Interviewer: The target is BolA-like protein 2 from Cyclorrhapha: MTQPNNRPGFITNSRLVPPAHTFGKKKTPKMSKYTAKYLEDKLKEQLQAQHVQVTDESDGCGGKFSVVIVSEAFKNKTLLQKHRLVNSTLAEELKEIHAFSQKSYTPEEWEKVQQQQQ

The starting nanobody, numbered sequentially along its chain, is: QVQLVESGGALVQPGGSLRLSCAASGFTVSENNLRWYRQAPGKEREWVAYINDSRGFTSYEDSVKGRFTISRDDARNTVYLQMNSLKPEDTAVYYCAKLELTDGGFLVSSWGQGTQVTVSS

Designer: All structures and effects on binding here are computed from a model's assessment of the interface, not measured.

Interviewer: What does p.Tyr50Asn/p.Leu107Glu do to the binder?

Designer: Tyr50 in CDR2 rests against target Gln48, while Leu107 in CDR3 has no steady partner. The variant is a poorer predicted binder, with no reliable placement on the target. Losing the aromatic ring may matter, but the two substitutions cannot be separated.

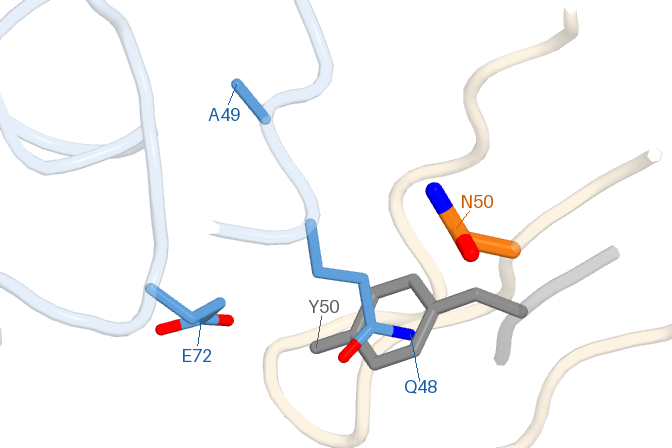
Substitution p.Tyr50Asn near target Gln48, Ala49 and Glu72, with the old side chain gray, the new orange and target residues blue. Only one of the repeated predictions is pictured each time, with dashes for its possible hydrogen bonds; a bond that most other predictions lack is treated as absent in the text.

Interviewer: And p.Ser59Gly/p.Leu101Val?

Designer: Ser59 in CDR2 grazes target Lys44, and Leu101 in CDR3 leans on target Ala73. This is a poorer predicted binder, so the starting design remains the template. Its pose is uncertain; perhaps valine is too short to reach Ala73, or glycine loosens CDR2.

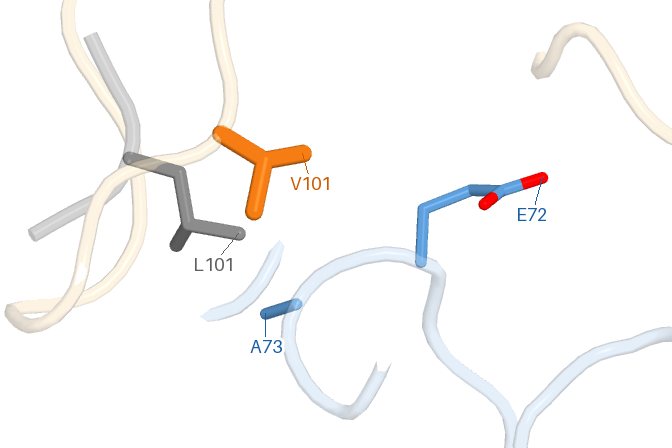
Substitution p.Leu101Val beside target Glu72 and Ala73.

Interviewer: What about p.Gly104Asn/p.Phe106Tyr in CDR3?

Designer: Gly104 brushes target Leu85, and Phe106 lies against target Leu47, Gln48 and Ala73. The pair gives a far better predicted binder, which becomes the template. Tyr106 keeps that packing and adds a backbone-to-backbone hydrogen bond with target Gln46, while Asn104 skims target Gln46, Leu85, Ser88 and Thr89.

The pose shifts: binder Trp47 leaves target Lys44, Tyr50 bonds to that lysine's backbone, and binder Ile51 and Asn52 bond to target Gln48. The gain plausibly comes from this reseating, though neither substitution can be credited alone.

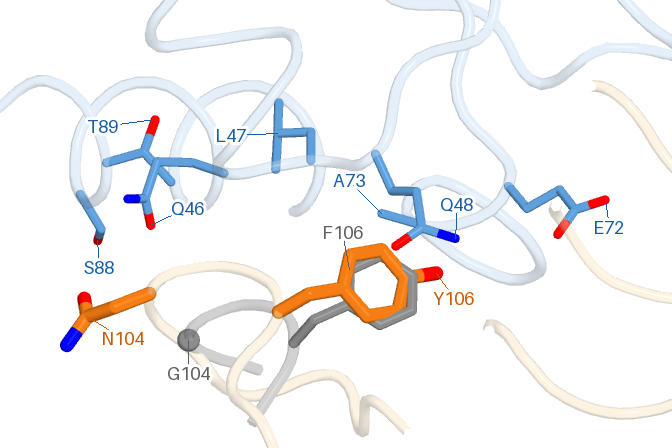
Substitutions p.Gly104Asn/p.Phe106Tyr with target Gln46, Leu47, Gln48, Ala73, Ser88 and Thr89.

Interviewer: How does p.Asp53Pro fare?

Designer: Asp53 in CDR2 sits near target Glu72, another negative charge. Proline makes a better predicted binder and is carried forward. It packs against Glu72, probably relieving repulsion, and its ring may also steady the loop.

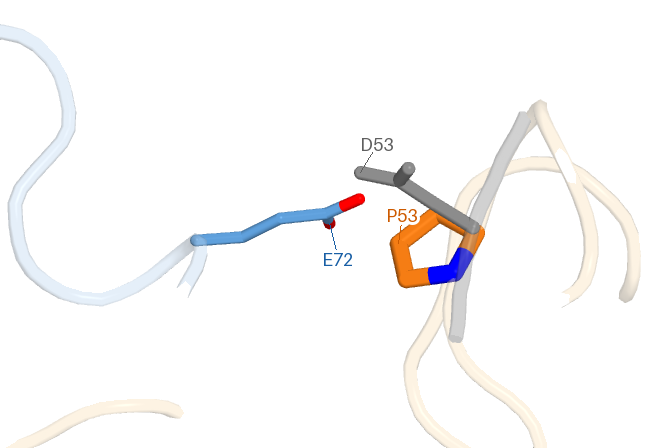
Substitution p.Asp53Pro beside target Glu72.

Interviewer: What happens with p.Arg35Trp/p.Tyr50Val?

Designer: Arg35 in CDR1 hydrogen-bonds to the target's Gln48 and Glu45 backbone. Tyr50 covers target Gln48 and Ala49, bonding to the latter's backbone. The result is a far poorer predicted binder with no dependable pose. Valine cannot offer tyrosine's hydroxyl, and rigid tryptophan is unlikely to reproduce arginine's bonds.

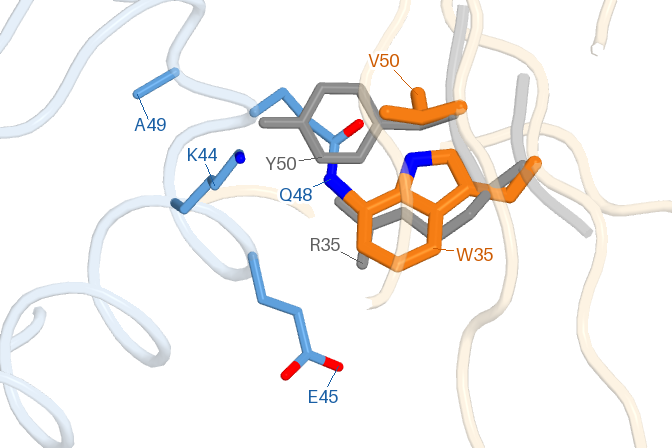
Substitutions p.Arg35Trp/p.Tyr50Val with target Lys44, Glu45, Gln48 and Ala49.

Interviewer: And p.Tyr106Thr?

Designer: Tyr106 contacts target Leu47, Gln48 and Ala73 and bonds to the Gln46 backbone. Threonine yields a much poorer predicted binder. It keeps that bond and adds another, but retains packing only with Leu47. The pose shifts, and binder Asp103 gains a salt bridge to target Lys77. Extra polar contacts apparently cannot replace the ring's broad surface.

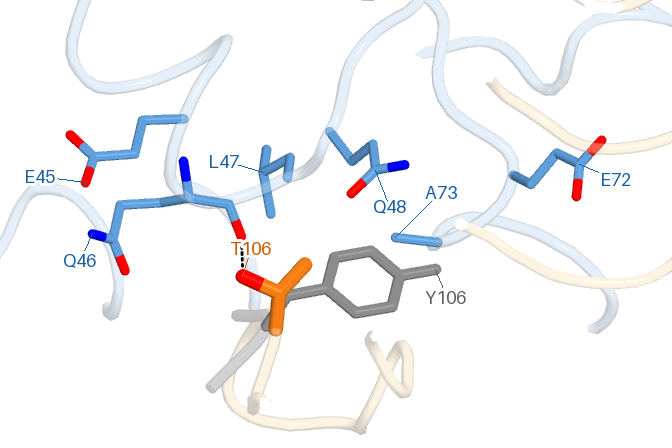
Substitution p.Tyr106Thr with target Gln46, Leu47, Gln48 and Ala73.

Interviewer: What does p.Leu99Asp do?

Designer: Leu99 in CDR3 only grazes target Gln48. The variant is a far poorer predicted binder and cannot be placed confidently. So slight a contact does not explain this; leucine may support the loop in a spot that tolerates charge badly.

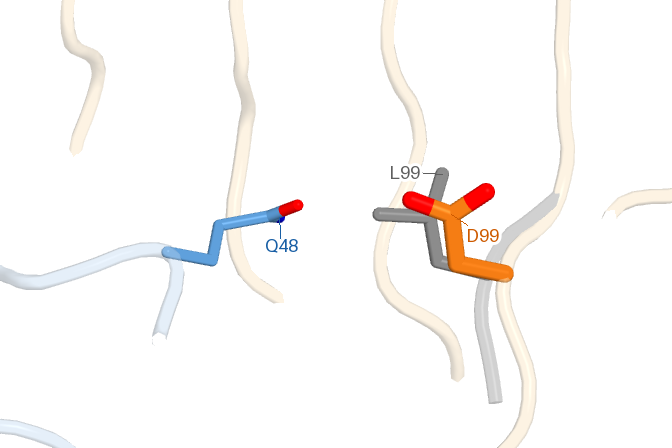
Substitution p.Leu99Asp, overlaid on the template's pose, near target Gln48.

Interviewer: How about p.Asn104Asp/p.Gly105Met?

Designer: In this template, Asn104 hydrogen-bonds to target Ser88, and Gly105 lightly meets target Gln46, Leu47, Leu85 and Thr89. A far poorer predicted binder results. Both new residues make only glancing contacts, and binder Tyr106 loses its backbone bond to Gln46. Adding bulk in place of glycine may distort the loop, though the new charge could contribute.

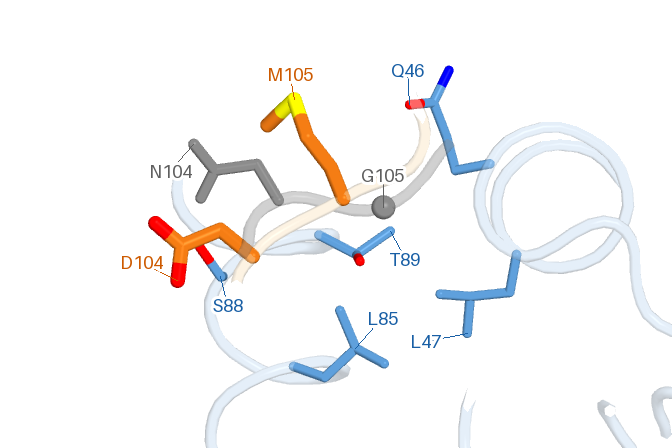
Substitutions p.Asn104Asp/p.Gly105Met with target Gln46, Leu47, Leu85, Ser88 and Thr89.

Interviewer: And p.Phe57Ser/p.Leu107Gln?

Designer: Phe57 in CDR2 rests on target Gln50, and Leu107 has no lasting contact. This is a better predicted binder and the new template. Ser57 still meets Gln50 and Gln107 brushes target Gln46, while binder Asn33 loses a hydrogen bond to target Gln48. The contacts do not explain the gain; polar side chains may simply suit these positions.

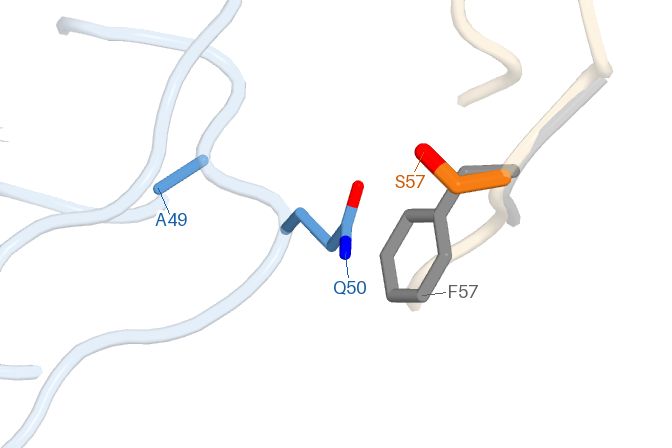
Substitution p.Phe57Ser beside target Ala49 and Gln50.

Interviewer: What comes of p.Tyr50Thr/p.Pro53His?

Designer: Tyr50 now packs against target Lys44, Gln48 and Ala49, bonding to the Lys44 and Ala49 backbones, while Pro53 touches target Glu72. Replacing both makes a much poorer predicted binder without a trustworthy pose. Threonine probably cannot span tyrosine's contacts, and histidine may also change the loop's shape.

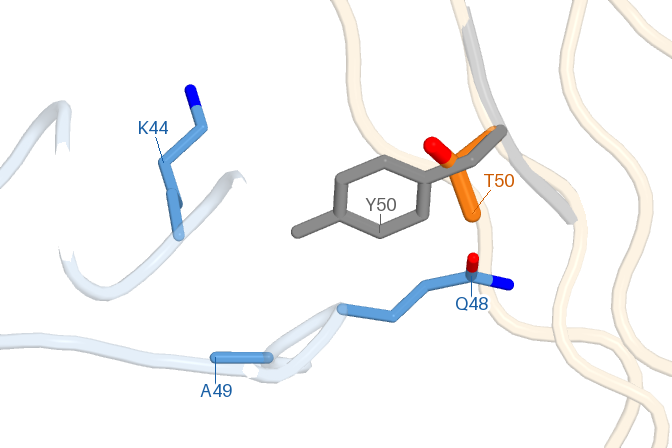
Substitution p.Tyr50Thr, overlaid on the template's pose, with target Lys44, Gln48 and Ala49.

Interviewer: And p.Gln107Gly?

Designer: Gln107 just reaches target Gln46. With glycine, the nanobody is a poorer predicted binder. That light contact disappears, although the backbone of binder Asn104 gains a bond to target Thr89. Added flexibility next to Tyr106 is a possible cost.

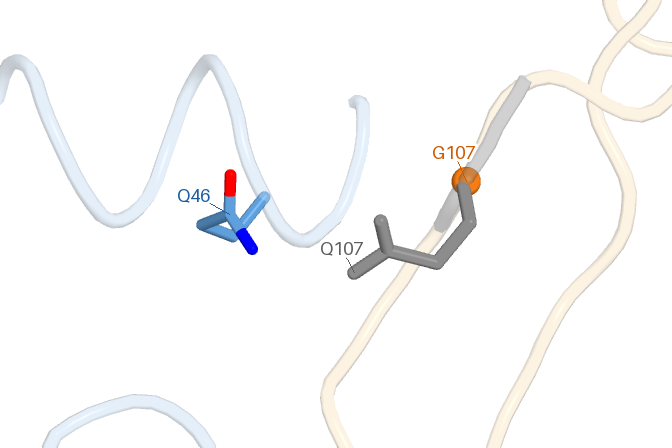
Substitution p.Gln107Gly near target Gln46.

Interviewer: What about p.Asn52Leu/p.Asn104Met?

Designer: Asn52 in CDR2 hydrogen-bonds to both the backbone and side chain of target Gln48; Asn104 skims the target around Ser88. The variant is a far poorer predicted binder. Leu52 packs against target Gln48 and Gln50, and Met104 against Ser88, but the bonds from binder positions 51 and 52 to Gln48 vanish. Hydrophobic contact seems a poor exchange for them.

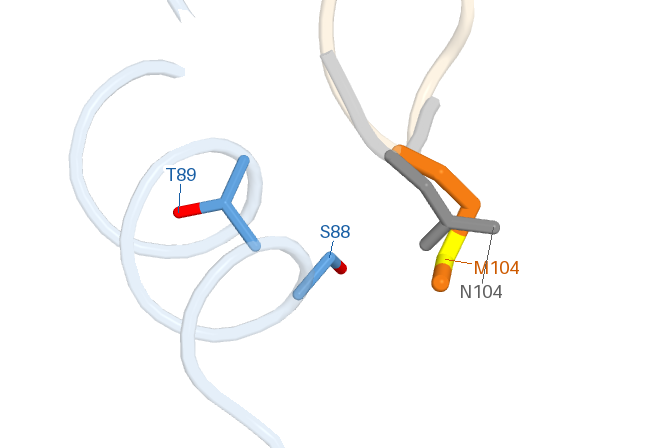
Substitution p.Asn104Met beside target Ser88 and Thr89.

Interviewer: How does p.Arg35Gly/p.Ser59Asp fare?

Designer: Arg35 bonds to target Glu45 and Gln48, and Ser59 now bonds to target Lys44. Together the substitutions give a poorer predicted binder. Asp59 forms a salt bridge with Lys44, but Gly35 has no steady contact, and binder Ile51 and Asn52 each lose a bond to Gln48. Those losses likely outweigh the new charge pair.

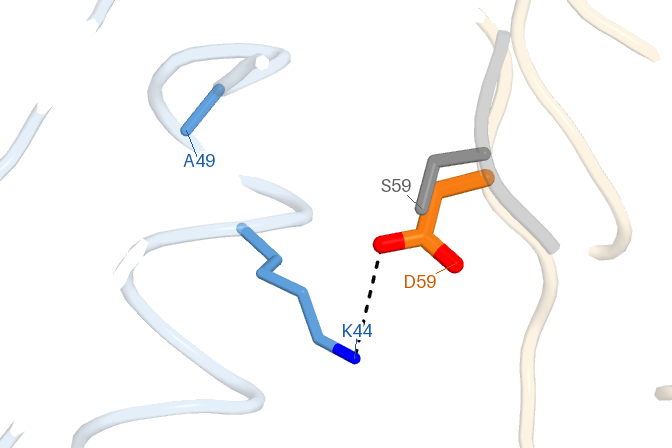
Substitution p.Ser59Asp near target Lys44 and Ala49.

Interviewer: And p.Tyr50Arg/p.Gly105Glu?

Designer: Tyr50 spans target Lys44, Gln48 and Ala49, while Gly105 lies close to target Gln46, Leu47, Leu85 and Thr89. This is a much poorer predicted binder, and its placement is unresolved. Arginine may fail to mimic the ring, or glutamate may crowd the space beside glycine.

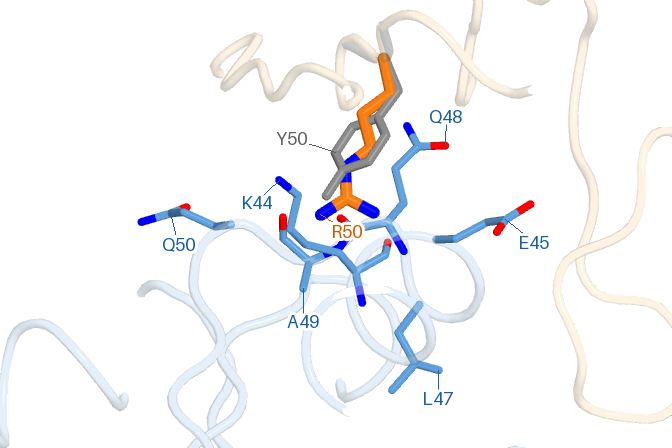
Substitution p.Tyr50Arg, overlaid on the template's pose, with target Lys44, Glu45, Gln48 and Ala49.

Interviewer: What does p.Ser57Arg/p.Leu99Ala do?

Designer: Ser57 touches target Gln50, and Leu99 grazes target Gln48. The outcome is a far poorer predicted binder. Arg57 keeps the Gln50 contact and bonds to the Gln48 backbone, but the pose shifts, costing binder Tyr50 and Ile51 hydrogen bonds. A supporting role for Leu99 would fit both this and the aspartate variant, though arginine may share the blame.

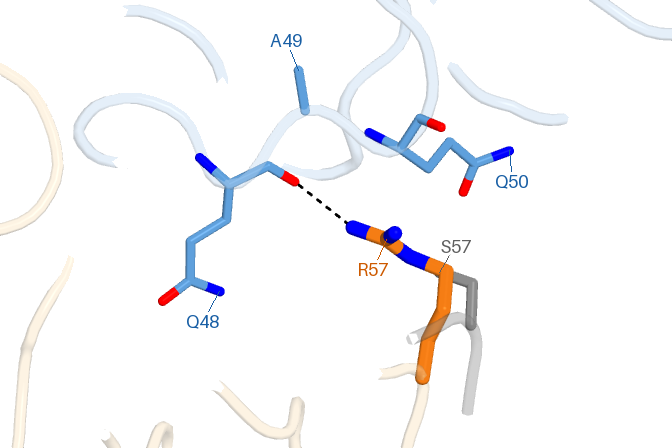
Substitution p.Ser57Arg with target Gln48, Ala49 and Gln50.

Interviewer: What about p.Tyr106Arg?

Designer: Tyr106 lies across target Leu47, Gln48 and Ala73, its backbone bonded to Gln46. Arginine produces a far poorer predicted binder with no reliable pose. As with threonine, the likely lesson is that this partly hydrophobic patch prefers an aromatic ring.

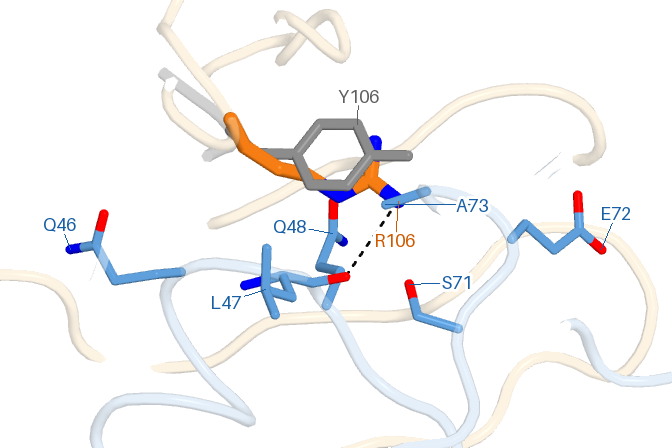
Substitution p.Tyr106Arg with target Gln46, Leu47, Gln48 and Ala73.

Interviewer: And the combination p.Asn33Tyr/p.Tyr106Arg?

Designer: Asn33 in CDR1 rests against target Gln48, and Tyr106 covers the patch just described. This too is a much poorer predicted binder than the template. Tyr33 contacts target Gln48 and Glu72 and bonds to the Ala73 backbone. Arg106 turns to target Glu45 and Gln46, forming a salt bridge with the glutamate. These gains apparently cannot compensate for vacating tyrosine's site.

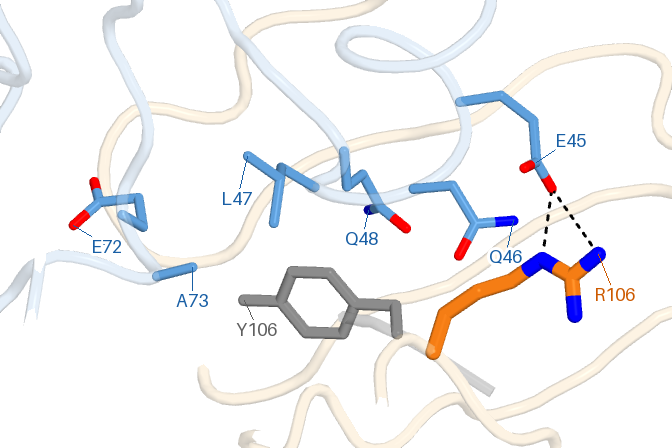
Substitution p.Tyr106Arg with target Glu45, Gln46, Leu47, Gln48 and Ala73.

Interviewer: What happens with p.Arg35Ala?

Designer: Arg35 hydrogen-bonds to the target's Gln48 and Glu45 backbone. Alanine leaves a far poorer predicted binder. It makes no steady contact, and binder Tyr50 and Ile51 lose bonds to target Lys44 and Gln48 respectively, although Ser57 gains one to target Gln50. Arginine seems to hold the neighboring network in place.

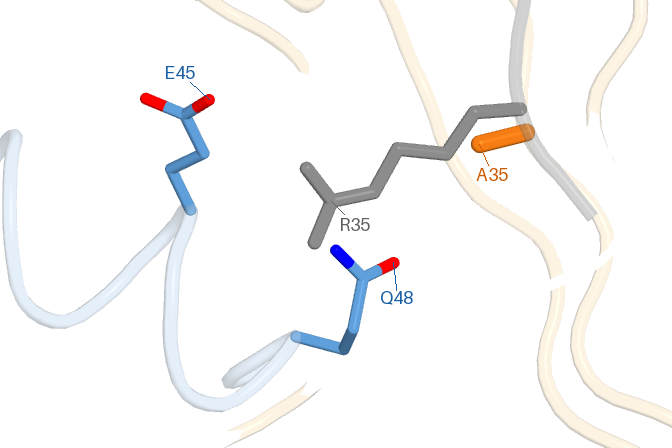
Substitution p.Arg35Ala near target Glu45 and Gln48.

Interviewer: And p.Tyr50Thr/p.Ile51His?

Designer: Tyr50 bonds to the target backbone at Lys44 and Ala49, and Ile51 uses its own backbone to bond to target Gln48. The variant is a far poorer predicted binder whose pose is uncertain. Histidine could in principle keep a backbone bond, so suspicion falls on losing tyrosine, though no variant changes position 50 alone.

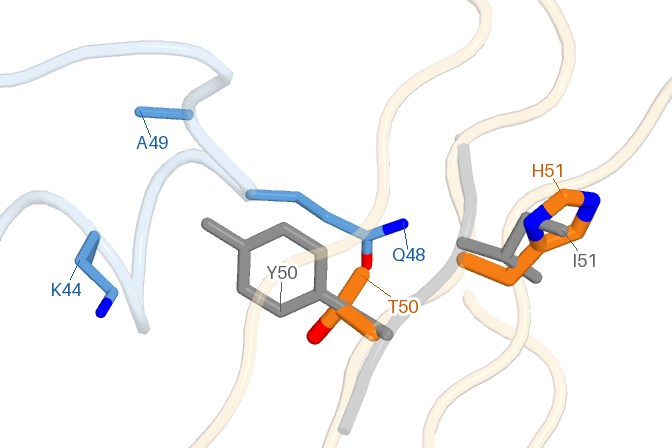
Substitutions p.Tyr50Thr/p.Ile51His, overlaid on the template's pose, with target Lys44, Gln48 and Ala49.

Interviewer: Which design is best overall?

Designer: The template carrying p.Asp53Pro/p.Phe57Ser/p.Gly104Asn/p.Phe106Tyr/p.Leu107Gln is a far better predicted binder than the start, with a confidently modelled interface. Its sequence is: QVQLVESGGALVQPGGSLRLSCAASGFTVSENNLRWYRQAPGKEREWVAYINPSRGSTSYEDSVKGRFTISRDDARNTVYLQMNSLKPEDTAVYYCAKLELTDNGYQVSSWGQGTQVTVSS

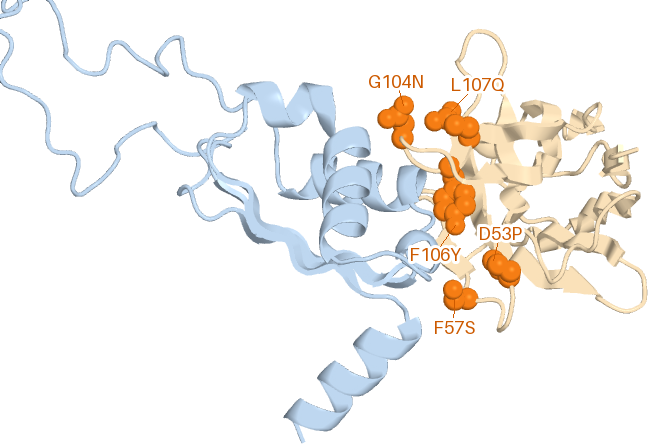
The final complex, with the target pale blue, the binder pale orange and side chains that differ from the start as orange spheres.

Interviewer: What does this target want from a binder?

Designer: The predictions favor hydrogen bonds and aromatic packing along target Lys44 to Gln50, centered on Gln48. On the binder, that means a long hydrogen-bond donor at Arg35, a compact amide at Asn52, the Ile51 backbone, and tyrosines at 50 and 106. The evidence is cleanest for positions 35 and 106, which are each changed alone.

Around that core, they favor proline over aspartate at 53, facing target Glu72, leucine at 99, and glutamine over glycine at 107. Binder Ser57, Leu101, Asn104 and Gly105 have support only from paired substitutions. The predictions argue against shortening Arg35, putting a small or charged residue in place of either tyrosine, or accepting a new salt bridge at the expense of the contacts around target Gln48.